The starting design was a 77-residue, three-helix minibinder set against an Activator of Hsp90 ATPase homologue 1/2-like C-terminal domain-containing protein.

Target: MALRATIEGVDPLFSHAPQPSGEPEQGGELPPSRVLHMLLPAPREIVYGAFVGDLHLWWPSSYTGFGEGTHAFIEDSVVGEEGPAGQLQVWGTVTEERPGELIEIAWTLAGSPDSPTRVRVEFSDADDGTLVLFTHDGWARGAEGAQQYAKYSEWRVILGRFAAFFGQPAEAVTET

Starting design: MEEKEKKKEAKRYYRKLLLALKKLIDYFMEHNKELALELIREYRAFKKRAEKVDDLDEIIELIKKFLEFIEKLIKEQ

A model of the two together, with the target as the first chain:
Amino acid sequence: MALRATIEGVDPLFSHAPQPSGEPEQGGELPPSRVLHMLLPAPREIVYGAFVGDLHLWWPSSYTGFGEGTHAFIEDSVVGEEGPAGQLQVWGTVTEERPGELIEIAWTLAGSPDSPTRVRVEFSDADDGTLVLFTHDGWARGAEGAQQYAKYSEWRVILGRFAAFFGQPAEAVTET
Amino acid sequence: MEEKEKKKEAKRYYRKLLLALKKLIDYFMEHNKELALELIREYRAFKKRAEKVDDLDEIIELIKKFLEFIEKLIKEQ
């Protein structure tokens, strides 16, 4: 992809991650998990159903490959988007699903298709609603893993839209 | 033949609905959060009604009615 095809500094997906410098390949430490959580005022089945079934409606359009007119989805174990001309971009595949409790995705956009990362979303009863626990990890070793980690620095913004879908402020999303 | 054609028609209307709904939700979240939340509640009610219907003609009609509701909201803004 040429720099000019990245329209004025906008990456089609998660483009705002800083470019990792040429960190040498090391047999060393992996980046930490990215962990976020929120408490939403609805039952688990409703929260889970919205996360999975209403992806198009809550996912911010600026964090998509095709932008306005795209349709983000989770269907038939595929997580992705379909553009206005029927173009398809796959984001990942569902590797585990327990409705109302858990969805886990092998996320393929963080790097090469041979090194998927893991997105895991857990839903549990808490107080008057649902605690949503979002985890992104499974980074590759070395420079590739550092780049994967850096690419996904804005989950708080994306998940803030999910909180707003339930009437909560974006500040309801806590990153740990 | 007619079943396949009806499925294509239902998908076209549903896609049109979701695109319009997305634009409205995004706009109202910036400008009138109560209307955004009302729209989301109406969409959830629509989904529940649609889940109980097996007939494609009825599903298409439900989609059309909800789209008309959305268009009415747009005119009121």
């Amino acid at each position: 992809m040429a720099l000019r095809a990245t329209i004025e500094g906008v990456d089609p997906l998660f483009s705002h991650a800083p470019q990792p410098s040429g960190e040498p390949e090391q047999g060393g430490e992996l980046p930490p998990s990215r962990v976020l959580h929120m408490l939403l005022p609805a039952p688990r089945e409703i929260v889970y159903g919205a996360f999975v079934g209403d992806l198009h409606l809550w996912w911010p359009s600026s964090y998509t490959g095709f932008g306005e007119g795209t349709h983000a989805f989770i269907e038939d174990s595929v997580v992705g988007e379909e553009g206005p001309a029927g173009q398809l971009q796959v984001w990942g595949t569902v590797t585990e699903e327990r409705p109302g409790e858990l969805i886990e995705i092998a996320w393929t956009l963080a790097g090469s298709p041979d090194s998927p990362t893991r997105v895991r979303v857990e839903f549990s009863d808490a107080d008057d609603g649902t605690l949503v626990l979002f985890t992104h990890d499974g980074w590759a070793r070395g420079a590739e893993g550092a780049q994967q980690y850096a690419k996904y620095s804005e989950w708080r913004v994306i998940l803030g839209r999910f909180a707003a879908f339930f009437g909560q402020p974006a500040e309801a999303v806590t990153e740990t | 033949m007619e079943e396949k054609e009806k499925k294509k028609e239902a998908k076209r209307y549903y896609r049109k609905l979701l695109l319009a709904l997305k634009k409205l939700i995004d706009y109202f979240m910036e400008h009138n959060k109560e209307l955004a939340l009302e729209l989301i509640r109406e969409y959830r009610a629509f989904k529940k009604r649609a889940e109980k219907v097996d007939d494609l003609d009825e599903i298409i009609e439900l989609i059309k009615k909800f789209l008309e509701f959305i268009e009415k909201l747009i005119k009121e803004q």

All structures were computed, and the effect of each edit was inferred from a model's assessment of the interface, never measured. Residue numbers below belong to the binder unless marked as the target's.

Helix 1 ran from R15, salt-bridged to target E82, past L18, L21, K22 and I25 around target H56 and L57, to D26, paired with target R161. On helix 2, Y43 and K47 met target D54, while I40 and R44 lay against target F165 and F166. Each mutant was compared with the parent sequence, the best design up to that point.

The mutant carrying R15Q, K22N and K23N was predicted to bind the target far worse. R15 had rested on target H71 and paired with target E82, K22 had hydrogen-bonded to the backbone of target L57 and W59, and K23 had only grazed target E68. With neutral amides replacing these long cations, the model found no reliable placement. No single edit could be blamed.

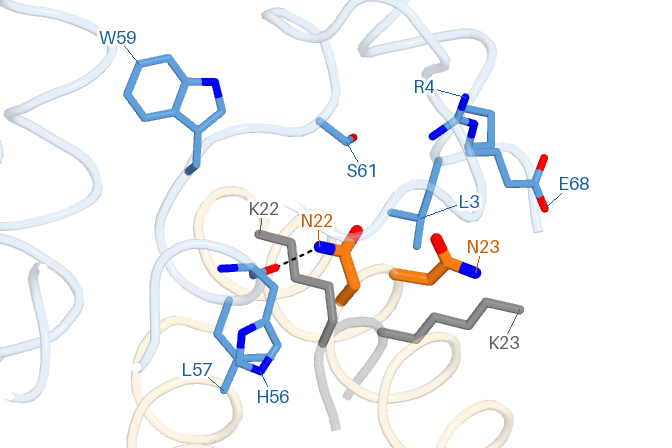
K22N and K23N near target H56, L57, W59 and E68, with old side chains in gray, new ones in orange and target residues in blue. Throughout, dashed lines are the polar contacts of just the one model drawn; only those that persist from model to model count as bonds in the text.

What K47E produced was much weaker predicted binding. The lysine had formed a salt bridge with target D54, and glutamate put a negative charge beside that same carboxylate. Y43 also lost its hold on target D54, and R44 came off target F166, suggesting that repulsion had unsettled this stretch of helix 2.

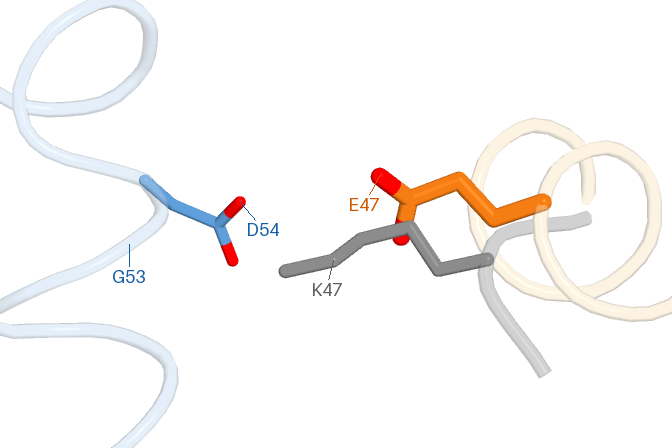
K47E with target G53 and D54.

Bottom line on K22L: far poorer modelled binding. Lysine had laid its carbon chain against target H56 and L57 while its amine reached backbone carbonyls of target L57 and W59. Leucine touched only target L57, and I25 slipped off that residue. The hydrogen bonds were apparently worth more than relief from the nearby positive charge of target R161.

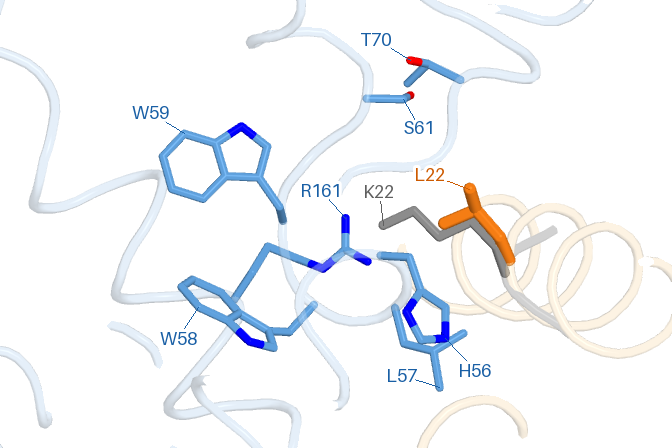
K22L among target H56, L57, W59 and R161.

With K23Q, I40Y and Y43N together, the mutant was expected to bind worse. Q23 made no lasting contact. Y40 reached beyond target F165 to lie against target D54 and L57 and hydrogen-bond to the aspartate. N43 kept a hydrogen bond to target D54 but lost the ring's packing. I25 and L37 gained target F165, while M29 left target A164 and R44 left target F166. Moving the tyrosine seemed an incomplete substitute, though the edits were not separated.

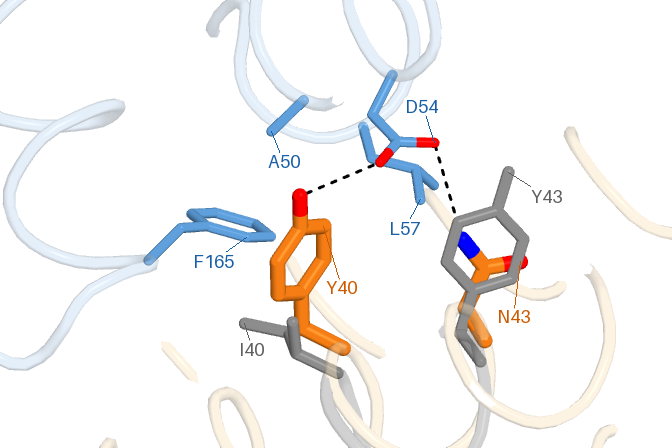
I40Y and Y43N beside target D54, L57 and F165.

K22T produced much weaker computed binding. No dependable pose emerged, so there were no new contacts to read. Threonine can donate a hydrogen bond, but it was probably too short to reach the target backbone as lysine had. Neither asparagine, leucine nor threonine offered lysine's combination of length and a charged tip.

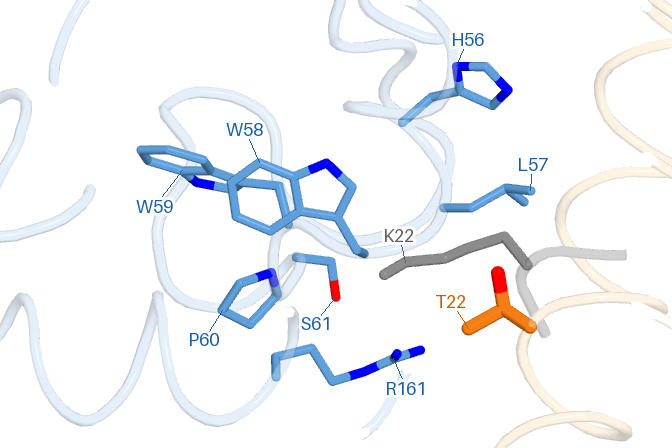
K22T near target H56, L57, W59 and R161.

Bottom line on I25F: predicted binding essentially unaffected. Isoleucine had touched target L57. The larger ring kept that contact and extended to target F165, and I40 now reached target L57 too. This hydrophobic patch evidently had room for an aromatic group, but the extra contact brought no clear benefit, and I25 stayed.

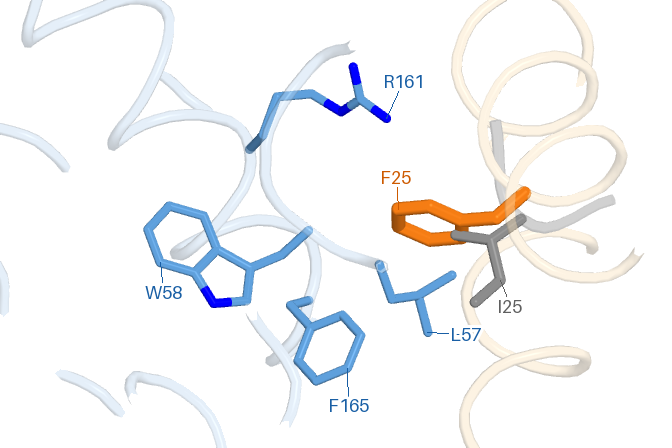
I25F with target L57, W58, R161 and F165.

The L21V mutant bound far worse in the prediction. Both leucine and valine sat against target L57, so the contacts alone did not explain the drop. Valine is shorter and, being branched next to the backbone, less comfortable in a helix. A looser fit or a less stable helix 1 were both plausible.

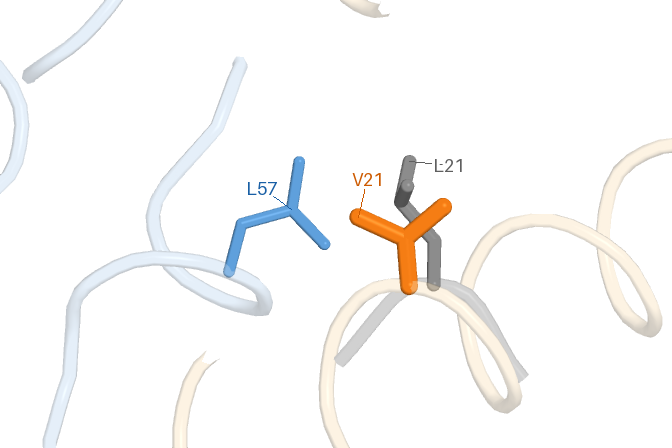
L21V against target L57.

What R15N produced was weaker predicted binding. Arginine had lain across target H71 and formed a salt bridge with target E82, whereas the short, neutral asparagine held on to nothing. This isolated edit suggested that reach and positive charge helped secure that end of the interface.

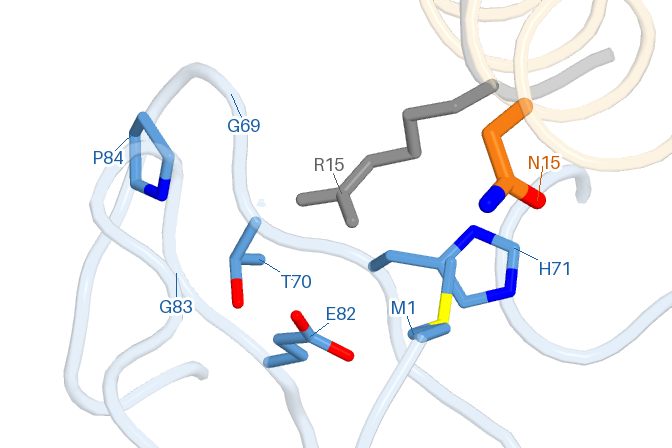
R15N near target H71 and E82.

Bottom line on E68A: improved predicted binding. This position on binder helix 3 had no persistent target contact as either residue, and the only contact change was that I25 left target L57. The interface therefore offered no explanation. Alanine favors helices and the edit removed a charge, so an indirect effect was possible. E68A was carried forward in the new parent sequence.

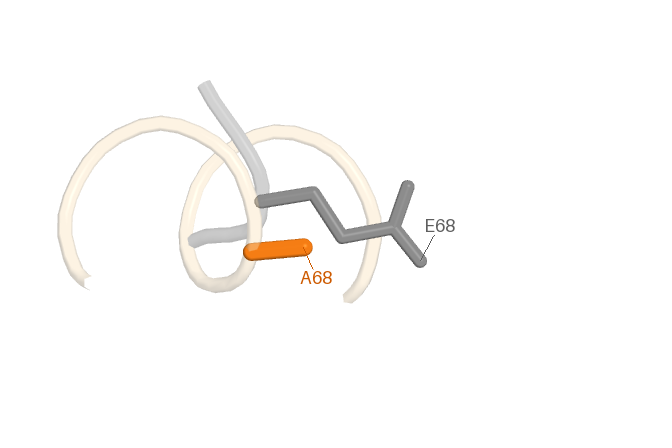
E68A on the binder, with no target residue close enough to draw.

On that background, the I40V mutant was modelled as binding worse. Valine still touched target F165, as isoleucine had, with one carbon fewer. It may have covered the ring less fully in these surroundings, although the contacts showed no difference. The parent sequence kept I40.

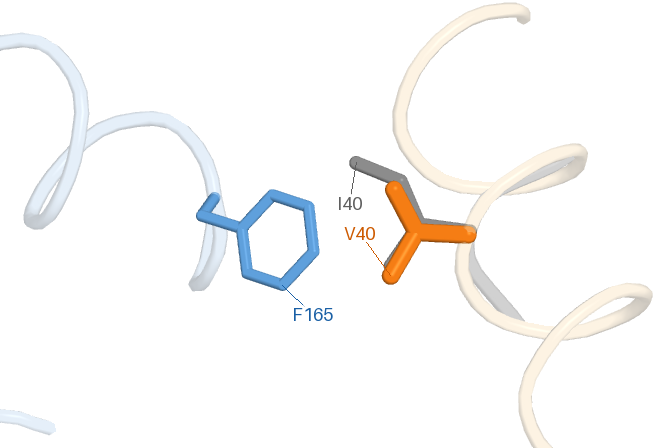
I40V against target F165.

Together, L19T, I40G and R44M produced much weaker predicted binding. T19 lost leucine's contact with target G69, and G40 only brushed target A164 and F165. M44 lay against target F165 and F166 but could not make the hydrogen bond that arginine now donated to the backbone of target F165. New contacts formed from M29 to target R161, L37 to target A164 and Y43 to target F165, while R15 lost target H71 and E82. The binder appeared to have shifted, with no one edit identifiable as the cause.

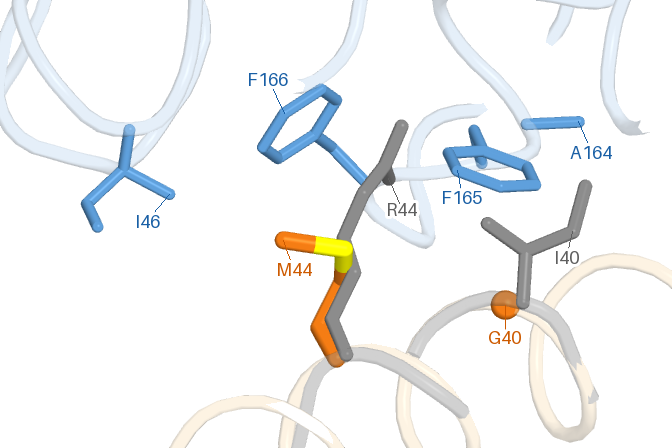
R44M and I40G near target A164, F165 and F166, with the old binder laid onto the new pose.

Bottom line on K48A: little change in computed binding. Although next in sequence to K47 and its salt bridge, neither K48 nor A48 engaged the target consistently. That charge seemed dispensable, but removing it gained nothing, and it was retained.

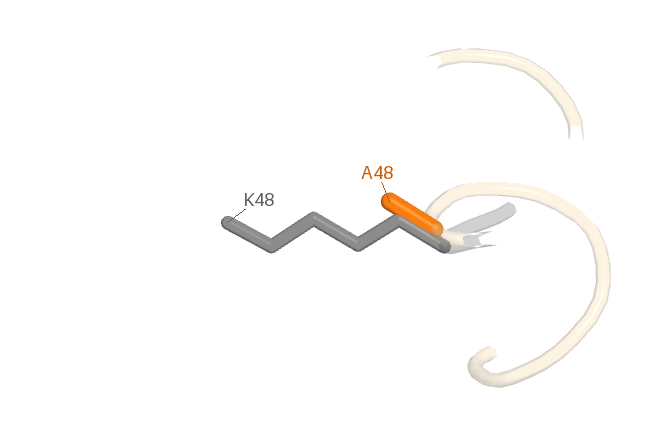
K48A on the binder, with no target residue near enough to show.

The Y43K mutant was predicted to bind far worse. Tyrosine had hydrogen-bonded to target D54 while its ring rested against both that residue and target L57. Lysine might in principle have paired with the aspartate, yet the model could not place the mutant with confidence. As with N43 earlier, a polar group without the ring appeared insufficient.

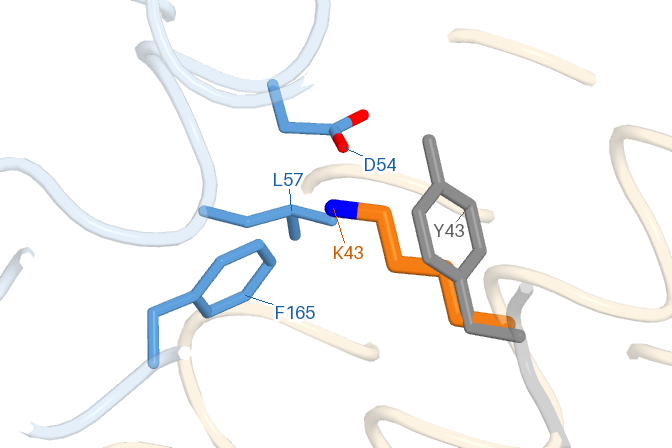
Y43K near target D54, L57 and F165, with the mutant laid onto the earlier design's pose.

What L18Y, Y43F and K47L produced was much weaker modelled binding, with no trustworthy pose. L18 had nestled against target H56 and H71, where tyrosine added bulk. F43 lacked the hydroxyl and L47 the charge that had engaged target D54. Leaving that carboxylate without its polar partners was a plausible cause, but crowding at position 18 could also have contributed.

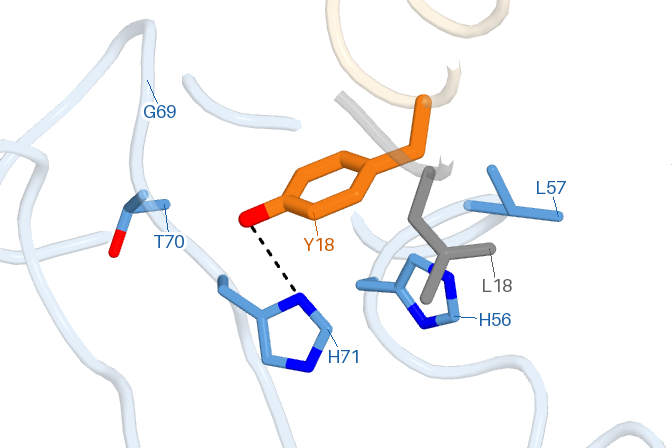
L18Y beside target H56, L57 and H71.

Bottom line on M29L, L37D and I40V: improved predicted binding. Position 29 moved from target A164 to target R161. L37 had rested on target G167, whereas D37 only skimmed target A164 and G167, and V40 stayed on target F165. K33 gained a hydrogen bond to the backbone of target G167, so this edge may have settled into a more polar arrangement. Since I40V alone had been unfavorable, the gain presumably depended on one or both of the other edits. All three entered the parent sequence.

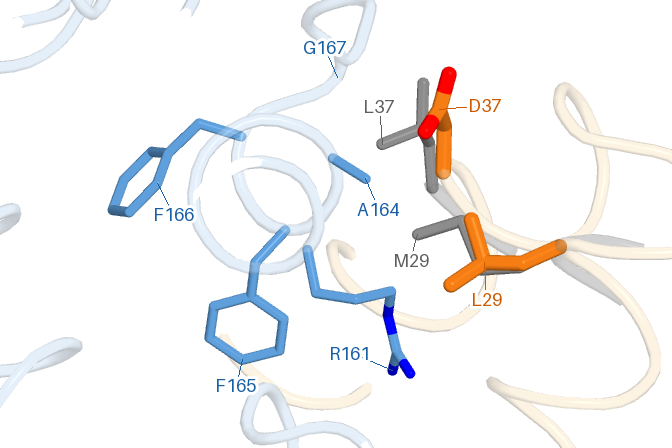
M29L and L37D near target R161, A164, F165 and G167.

The L19D mutant was expected to bind about as well as the parent sequence. Aspartate traded leucine's contact with target G69 for a hydrogen bond to target H56. R15 gained a hydrogen bond to target H71, L18 touched that same histidine, and K22 bonded to the backbone of target H56. The polar gains seemed only to balance what was given up, and L19 stayed.

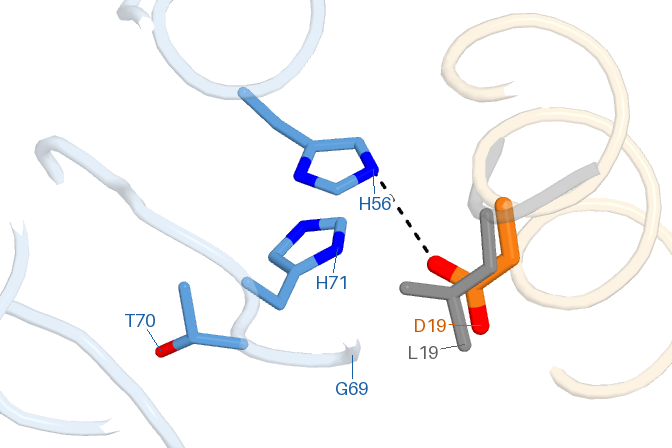
L19D among target H56, G69, T70 and H71.

L18K, L19D and the binder loop edit D54E produced roughly unaltered predicted binding. K18 gave up leucine's contacts with target H56 and kept target L57, adding a salt bridge to target D54 and a hydrogen bond to the backbone of target G53. D19 left target G69 and bonded to target H56 and H71, while K22 switched a backbone bond from target L57 to target H56. Binder position 54 stayed clear of the target. These exchanges apparently evened out, and none was kept.

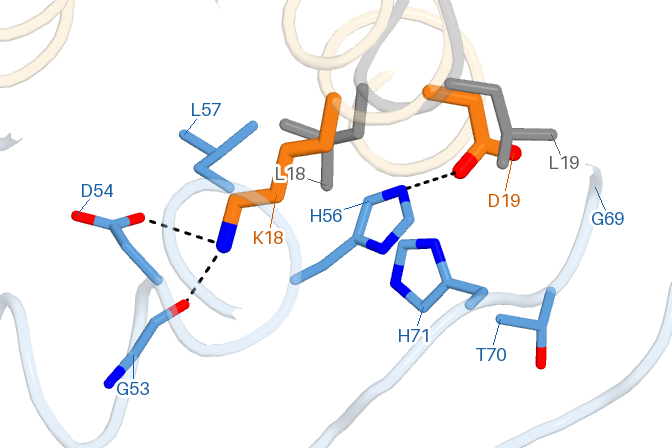
L18K and L19D near target G53, D54, H56, L57 and H71.

The best design overall carried M29L, L37D, I40V and E68A. It had a confidently modelled interface and was predicted to bind better than the starting design.

Final design: MEEKEKKKEAKRYYRKLLLALKKLIDYFLEHNKELADELVREYRAFKKRAEKVDDLDEIIELIKKFLAFIEKLIKEQ

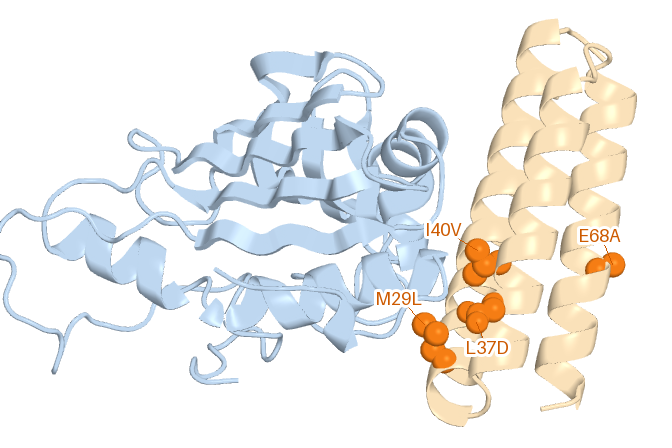
The whole final complex, with the target in pale blue, the binder in pale orange and side chains that differ from the start as orange spheres.

For this target, the predictions favored a hydrophobic center on target L57 and F165, held by long polar side chains. The strongest preferences were leucine at 21 against target L57, lysine at 22 reaching the backbone of target L57 and W59, tyrosine at 43 supplying both ring and hydroxyl, and lysine at 47 pairing with target D54. Arginine at 15 was favored beside target H71 and E82. Position 40 suited a branched hydrophobic residue on target F165, with valine favored only alongside L29 and D37. D26 and R44 also contacted the target but were never tested alone.

Positions 19, 25 and 48 tolerated the single edits tried, and position 18 accepted lysine in combination, while alanine at 68 helped for reasons the contacts did not reveal. The predictions argued against putting an acid at 47 opposite target D54, shortening the side chains at 15, 21 or 22, and removing the aromatic ring at 43.